Nanobody variants against a Mucorineae Roadblock/LAMTOR2 protein

A phenylalanine on a helix is the most distinctive residue of this site on the target, a Roadblock/LAMTOR2 domain-containing protein from Mucorineae. Around it lie polar and charged helix residues, a largely polar loop and parts of nearby strands.

Target sequence: MESRFNELCSKHFFDGLLFASVTDRDGVVVLKCKSDNAKEDLMEPILSTTFAVTNNQASKLGLGNNKSIISVYDLYQIIQFIDTPFIINIIADASSNTGLFINLGNNLLELTKPLVESMIEK

Starting nanobody: EVQLVESGGGLVQPGGSLTLSCAASGFSHSDNLMAWYRQAPGKKRELVAGIQNSGSAEYMDSVKGRFTISRDNAKNSVYLQMNSLRAEDTAVYYCARRPVDKRYGGLGPPSWGQGTLVTVSS

A model of the two together, with the target as the first chain:
Amino acid sequence: MESRFNELCSKHFFDGLLFASVTDRDGVVVLKCKSDNAKEDLMEPILSTTFAVTNNQASKLGLGNNKSIISVYDLYQIIQFIDTPFIINIIADASSNTGLFINLGNNLLELTKPLVESMIEK
Amino acid sequence: EVQLVESGGGLVQPGGSLTLSCAASGFSHSDNLMAWYRQAPGKKRELVAGIQNSGSAEYMDSVKGRFTISRDNAKNSVYLQMNSLRAEDTAVYYCARRPVDKRYGGLGPPSWGQGTLVTVSS
């Protein structure tokens, strides 16, 4: 699982990916990867904590449970997904193709499905 | 101004080998990502292989095990060793370089070479 995660992520470093992680609901990192050129201080607990709050608020729009939030900043874009109990965080260069990172997020969701199913059976 | 000059393309029979070379010139010796892309007639340009300043390399699935990317940072050069060539590898191959912005780790816009034609045909 860790090697497959790294393989999926590292292909996107050439597309502007800076950081990706899978965390549990408490922000505990299960898997992560970071580009050689990304700064060390891309902080994970803040990513998960912020997403948990914004996901809850976005689920109040009457459109069902929010699955994903994309946040665009001057230098960064953040693409986040939830498949309870896991949160997927993706940080990429703001000018890069967002669609590639949506696809990455979906592939990472598929990667985590065995973990989700294992936790339900236990 | 960064200039990229490709060489090594040509006509080769199926199963044959070629080595592509790309020399970068200009004032940039900073961290960068270098890559080979290809474009066949009627198709979109696609990443073939990429290599980070560290030497960490990634490949598209169809060329894994057949192609090897390498770089010589002292010469600002990147190479693509192509073995076991197939007709579907016929394309114009482009060298690309993306500088790393050390302030935040993001990638600047790519610089492209003029391309070198590889034809795999009986």
């Amino acid at each position: 699982m860790e090697s497959r995660f790294n393989e999926l992520c590292s292909k996107h470093f050439f597309d502007g990916l800076l950081f990706a992680s899978v965390t549990d609901r408490d922000g505990v990192v299960v898997l992560k990867c970071k580009s050689d050129n990304a700064k060390e201080d891309l902080m994970e607990p803040i990513l998960s904590t912020t997403f948990a709050v914004t996901n809850n608020q976005a689920s109040k729009l009457g459109l069902g449970n929010n699955k994903s939030i994309i946040s665009v900043y001057d230098l960064y874009q953040i693409i986040q997904f939830i498949d309870t109990p896991f949160i997927i965080n993706i940080i990429a260069d703001a000018s890069s193709n967002t669609g590639l990172f949506i696809n990455l997020g979906n592939n990472l969701l598929e990667l985590t499905k065995p973990l989700v199913e294992s936790m339900i059976e236990k | 101004e960064v200039q990229l000059v490709e060489s090594g393309g040509g006509l080769v029979q199926p199963g044959g080998s070629l080595t592509l070379s790309c020399a970068a010139s200009g004032f940039s010796h900073s961290d960068n990502l270098m890559a080979w892309y290809r474009q066949a007639p009627g198709k979109k340009r696609e990443l073939v292989a990429g290599i980070q300043n560290s030497g960490s390399a990634e490949y598209m699935d169809s060329v894994k095990g057949r192609f090897t990317i390498s770089r010589d940072n002292a010469k600002n050069s990147v190479y693509l060793q192509m073995n076991s060539l197939r007709a579907e590898d016929t394309a114009v191959y482009y060298c690309a370089r993306r500088p790393v912005d050390k302030r935040y780790g993001g990638l600047g816009p790519p610089s492209w070479g003029q391309g070198t034609l590889v034809t795999v045909s009986s």

All structures and changes in binding here are computed, not measured. Numbering runs sequentially along each chain and follows no antibody scheme. Each variant is made from, and compared with, the best design so far, called the parent.

In the starting model, the binder's Leu33 and Leu107 rest against target Phe14. CDR2 and the adjoining framework reach target Glu7, Ser10, Lys11 and Asp36, while CDR3 runs past target Asn37 and Lys39 to Leu75, Tyr76 and Asp93.

Mutating glutamine 52 to leucine in CDR2 has a negative predicted effect. The glutamine lies against target Asp36, whereas the variant cannot be placed on the target with confidence. A polar amide is probably a better neighbour for that carboxylate than a hydrocarbon side chain.

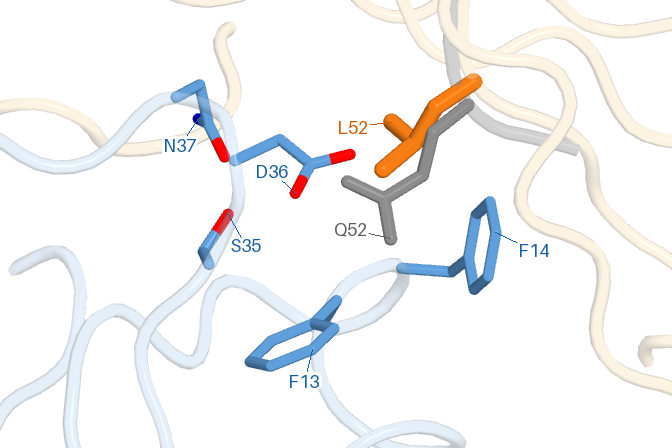
Glutamine 52 to leucine, overlaid on the parent's pose, with the old side chain gray, the new one orange and target residues, including Asp36 and Asn37, blue. Each close-up shows one of several predicted models, with close polar atoms joined by dashes; the text counts only contacts that most of the models share.

For glycine 50 to tyrosine, also in CDR2, the predicted effect is positive. Glycine only grazes target Phe14, but tyrosine packs against it and hydrogen bonds to the backbone of target Ser10. Filling this space seems to outweigh the loss of the hydrogen bonds from binder Tyr104 and Leu107 to target Asp93. This variant becomes the parent.

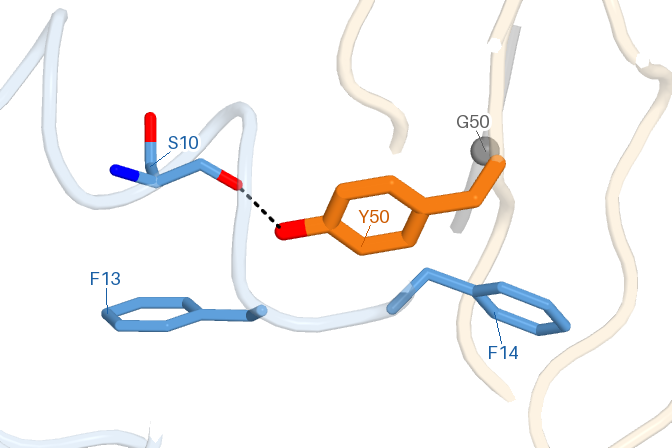
Glycine 50 to tyrosine, with target Ser10, Phe13 and Phe14.

In CDR1, leucine 33 to glycine has a strongly negative predicted effect. The leucine sits against target Phe14, and without it no reliable binding pose emerges. Removing the side chain likely strips away part of the ring's hydrophobic cover and may also loosen the backbone.

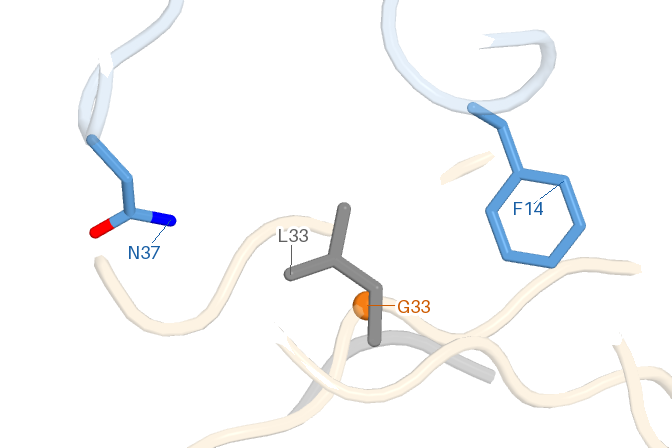
Leucine 33 to glycine, with target Phe14 and Asn37.

The next variant pairs leucine 33 to valine with tyrosine 50 to arginine, and the predicted effect is strongly negative. Both parent residues touch target Phe14, and the variant has no dependable pose. Valine has less reach and arginine brings a charge to a nonpolar contact, so either could be responsible.

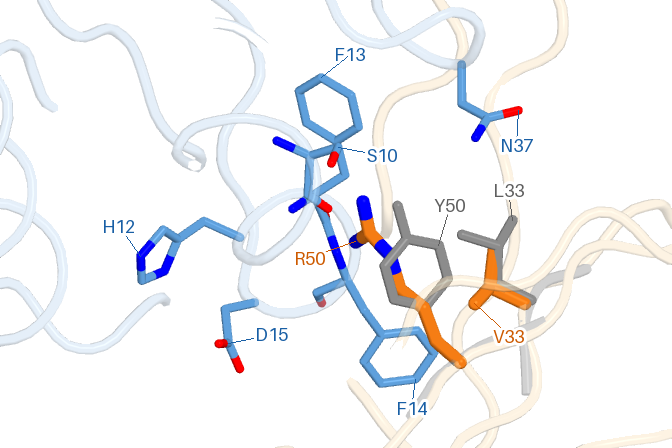
Leucine 33 to valine and tyrosine 50 to arginine, overlaid on the parent's pose near target Ser10, Phe13 and Phe14.

Changing tyrosine 59 to phenylalanine in CDR2 and alanine 96 to tyrosine in CDR3 gives a large negative predicted effect. In the parent, Tyr59 hardly reaches target Lys11, while the methyl group of Ala96 meets target Phe14. The variant's placement is uncertain. Crowding of Phe14 by the new tyrosine is a plausible cause, although neither mutation is tested alone.

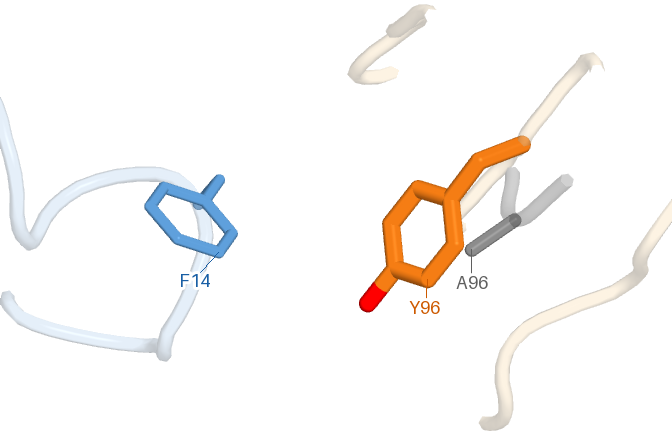
Alanine 96 to tyrosine, with target Phe14.

With leucine 33 to isoleucine, the predicted effect is negative. Isoleucine still contacts target Phe14. Elsewhere, binder Gln52 gains a hydrogen bond to target Asp36, and binder Lys64 loses its salt bridge to target Glu7. That loss may contribute, or a side chain branched next to the backbone may fit the ring less well, despite being just as hydrophobic.

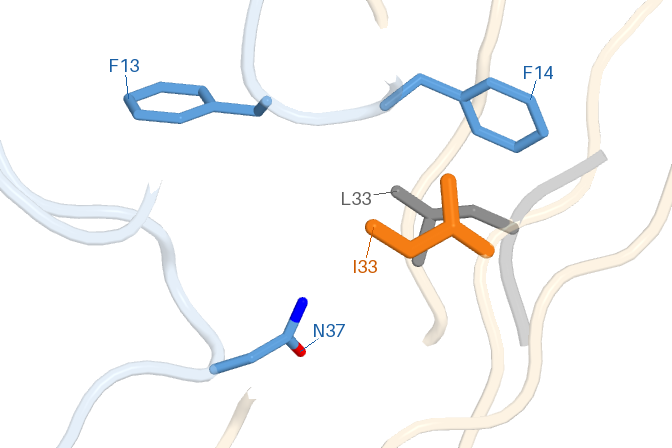
Leucine 33 to isoleucine, with target Phe13, Phe14 and Asn37.

Glutamate 58 to phenylalanine, in CDR2, has a positive predicted effect. The glutamate touches and hydrogen bonds to target Ser10, whereas the ring lies across both Ser10 and Lys11. Binder Met60 also comes against that lysine, although binder Asp61 loses its salt bridge to it, and binder Tyr104 and Leu107 regain their hydrogen bonds to target Asp93. A lysine has a long hydrocarbon stem, which may explain why an aromatic ring suits this apparently polar patch. Phe58 joins Tyr50 in the parent.

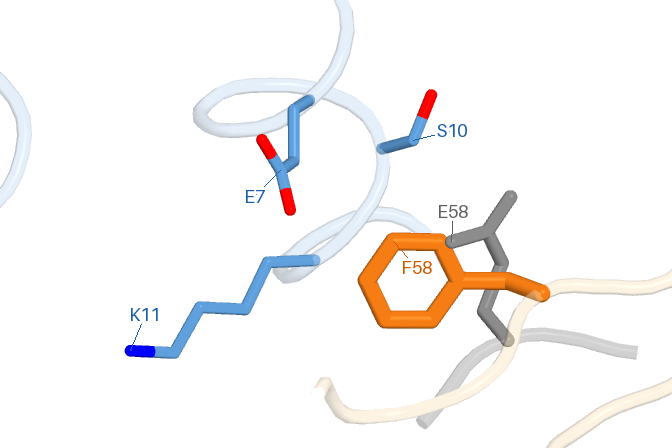
Glutamate 58 to phenylalanine, with target Glu7, Ser10 and Lys11.

The predicted effect of serine 54 to asparagine, in CDR2, is about neutral. In this parent the serine only brushes target Asp36, and asparagine makes no consistent target contact. Binder Arg98 gains a hydrogen bond to the backbone of target Asp15, without evident benefit. Position 54 appears peripheral, and the serine stays.

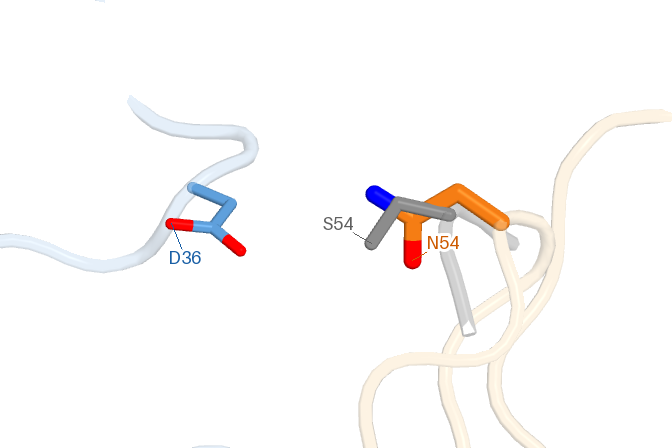
Serine 54 to asparagine, with target Asp36.

Alanine 35 to phenylalanine, in CDR1, is strongly negative in its predicted effect. The alanine contacts target Phe14, and the variant yields no trustworthy complex. The added ring probably takes up space that the target's own ring needs.

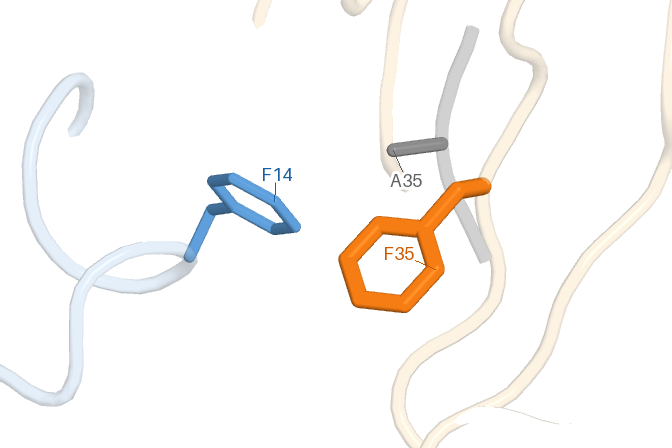
Alanine 35 to phenylalanine, with target Phe14.

Combining leucine 33 to tyrosine with arginine 98 to tryptophan, in CDR3, has a large negative predicted effect. Both original side chains lie against target Phe14, and the arginine also hydrogen bonds to its backbone. No convincing pose is found for the variant. The bulky rings may crowd the site or sacrifice that bond, but their separate roles cannot be told apart.

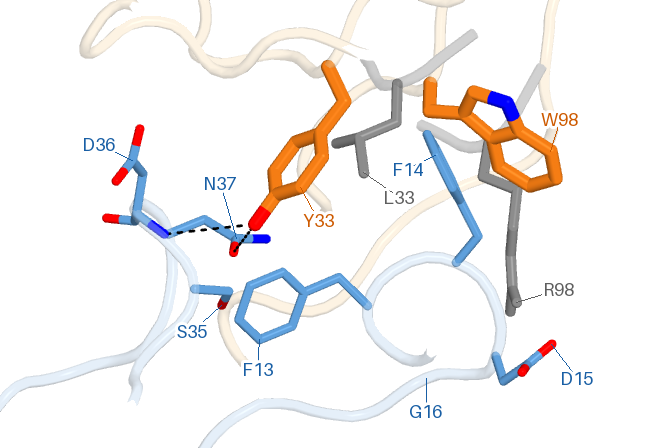
Leucine 33 to tyrosine and arginine 98 to tryptophan, with target Phe13, Phe14, Asp15 and Asn37.

When phenylalanine 58 to leucine accompanies leucine 107 to asparagine in CDR3, the predicted effect is strongly negative. Leu58 still touches target Ser10 and Lys11. Asn107 hydrogen bonds to target Asn37 and Asp93 but gives up the leucine's contact with Phe14. Binder Leu33 and Gln52 now reach target Phe13, while binder Met60 leaves target Lys11 and binder Arg103 loses its backbone bond to target Lys39. The new polar contacts may be poor compensation for uncovering Phe14, though both mutations could contribute.

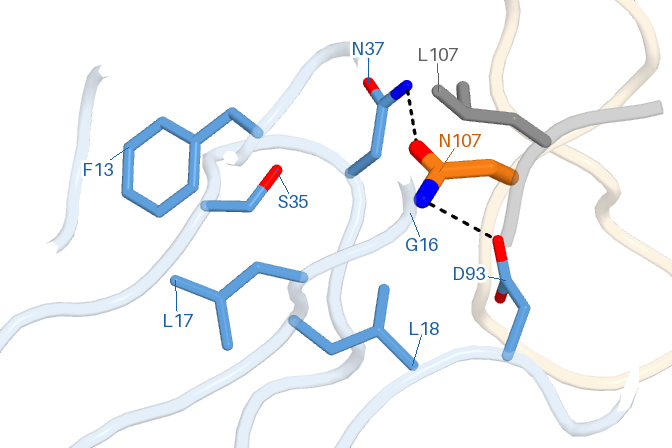
Leucine 107 to asparagine, with target Leu18, Asn37 and Asp93.

Together, lysine 102 to proline and glycine 106 to threonine in CDR3 have a positive predicted effect. The lysine makes only glancing contact with target Lys39, as does the glycine with target Leu18, Asn37 and Asp93. Now the backbone of Pro102 hydrogen bonds to Lys39 in place of binder Arg103, and Thr106 nestles against target Tyr76 and Asp93. Binder Tyr104 loses its packing against Tyr76 and its bond to Asp93. Proline may stiffen the loop while threonine fills a gap, but the credit belongs to the pair, and both are carried forward.

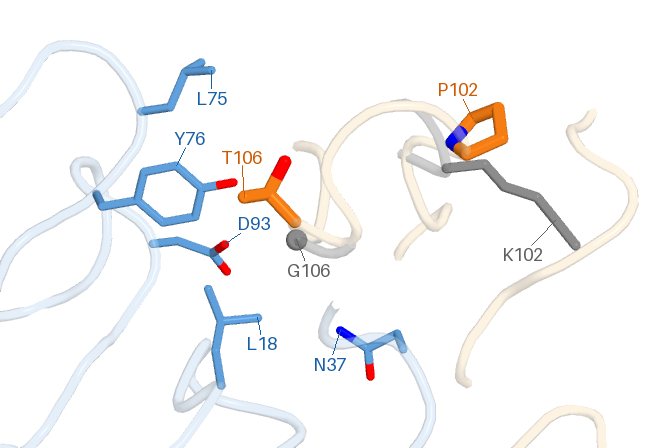
Lysine 102 to proline and glycine 106 to threonine, with target Leu18, Asn37, Tyr76 and Asp93.

Taking threonine 106 to asparagine gives a negative predicted effect. Asparagine hydrogen bonds to target Asp93 and the Gly16 backbone, and it packs against target Leu18 and Asp93, leaving Tyr76. Meanwhile, binder Pro102 loses its bond to target Lys39, and binder Tyr104 loses its contact with target Leu75 and its backbone bond to Tyr76. The local gains seem to come at the expense of the rest of the loop.

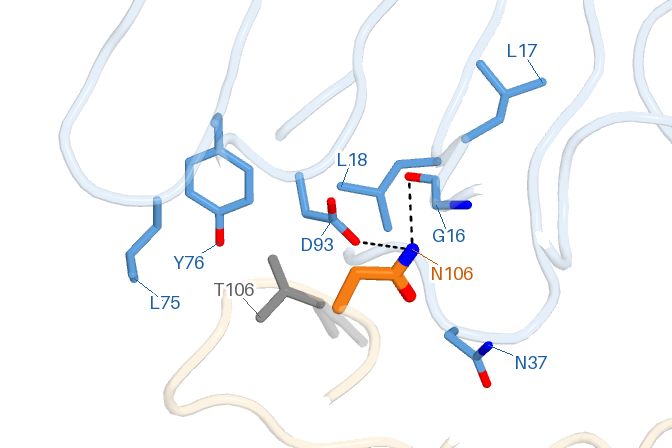
Threonine 106 to asparagine, with target Gly16, Leu18, Tyr76 and Asp93.

For phenylalanine 58 to leucine on its own, the predicted effect is negative. Leucine keeps the contacts with target Ser10 and Lys11, but binder Tyr50 no longer packs against Ser10. The broad ring probably covers the helix better and supports its neighbour. The penalty is smaller than when this mutation comes with Asn107, which suggests that the asparagine carries its own cost, although the parents differ.

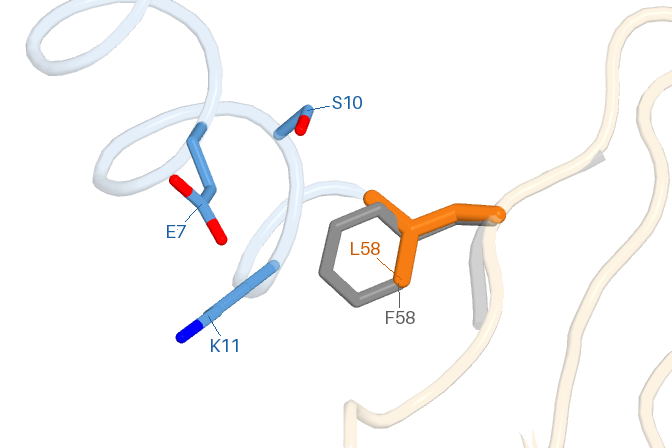
Phenylalanine 58 to leucine, with target Glu7, Ser10 and Lys11.

A variant carrying valine 100 to alanine and tyrosine 104 to proline, both in CDR3, shows a strongly negative predicted effect. In the parent, Val100 leans on target Asn37, while Tyr104 meets target Leu75 and bonds through its backbone to Tyr76. The variant cannot be positioned reliably. Both mutations remove packing surface, and proline also restricts the backbone and lacks an amide hydrogen, any of which could unseat the loop.

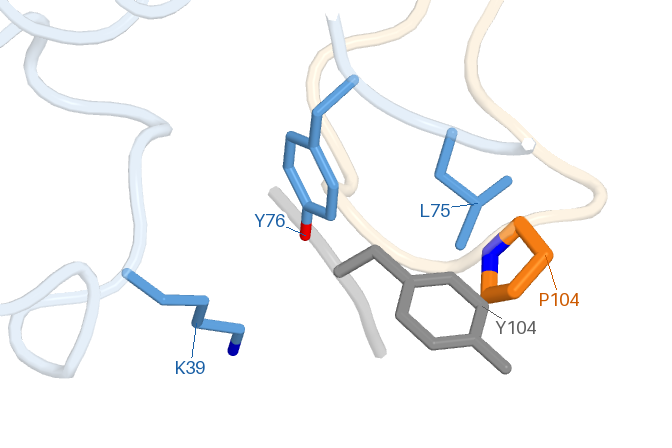
Tyrosine 104 to proline, overlaid on the parent's pose near target Lys39, Leu75 and Tyr76.

Proline 102 to glutamate with glycine 105 to asparagine produces a large negative predicted effect. Glu102 loses the backbone bond to target Lys39 and finds no stable partner. Asn105 keeps the glycine's backbone bond to target Asn37, adds a bond to that residue's backbone and packs against Asn37 and Lys39, while binder Phe58 gains contact with target Glu7. These contacts do not explain so large a drop. Replacing both a proline and a glycine may make the loop's bound shape less favorable.

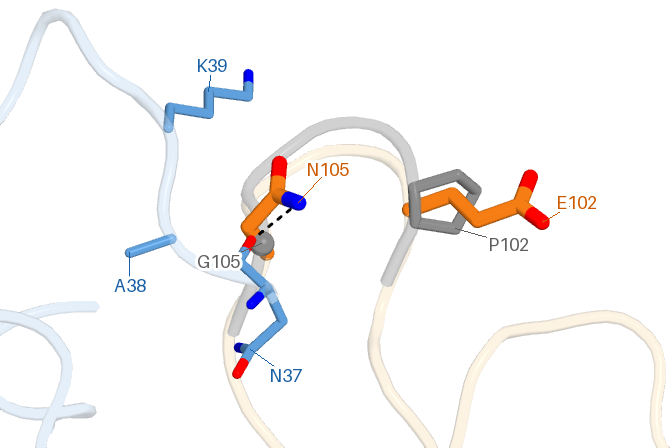
Proline 102 to glutamate and glycine 105 to asparagine, with target Asn37, Ala38 and Lys39.

The best design overall carries glycine 50 to tyrosine, glutamate 58 to phenylalanine, lysine 102 to proline and glycine 106 to threonine. Its predicted binding ranks far above that of the start, and its modelled interface is moderately confident.

Final sequence: EVQLVESGGGLVQPGGSLTLSCAASGFSHSDNLMAWYRQAPGKKRELVAYIQNSGSAFYMDSVKGRFTISRDNAKNSVYLQMNSLRAEDTAVYYCARRPVDPRYGTLGPPSWGQGTLVTVSS

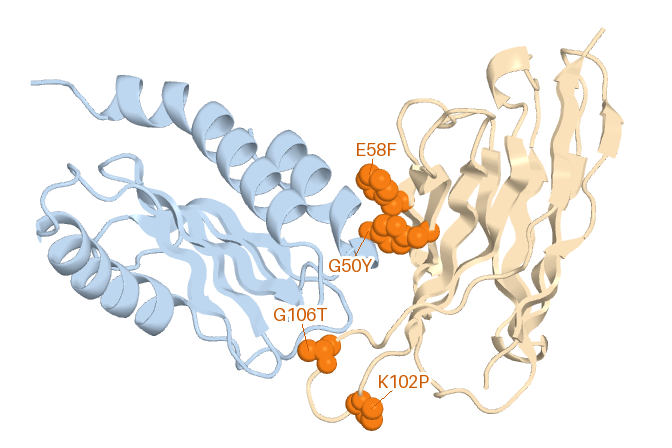
The whole final complex, with the target pale blue, the binder pale orange and side chains that differ from the start as orange spheres.

Above all, the predictions favor a snug pocket around target Phe14. The binder lines it with Leu33, Leu107, framework Tyr37 and Tyr50, leaves room with Ala35 and Ala96, and bonds to the phenylalanine's backbone through Arg98. Added bulk is favored at position 50, where glycine falls short of the ring, and disfavored at 35, where alanine already meets it. Further along the helix, the predictions prefer an aromatic side chain at binder position 58 over target Ser10 and Lys11. Binder Asp61 ends up near the like charge of target Glu7, a possible weakness that remains untested.

Beyond the helix, the predictions favor polar Gln52 beside target Asp36 and a CDR3 with Val100, Pro102, Tyr104, Gly105 and Thr106, which combines packing with backbone hydrogen bonds to target Asn37, Lys39 and Tyr76. Most of those loop residues are tested only in pairs. The changes to avoid, on these predictions, are shrinking or reshaping Leu33, crowding the pocket, and gaining side-chain hydrogen bonds at the cost of the cover on Phe14 or the seating of CDR3.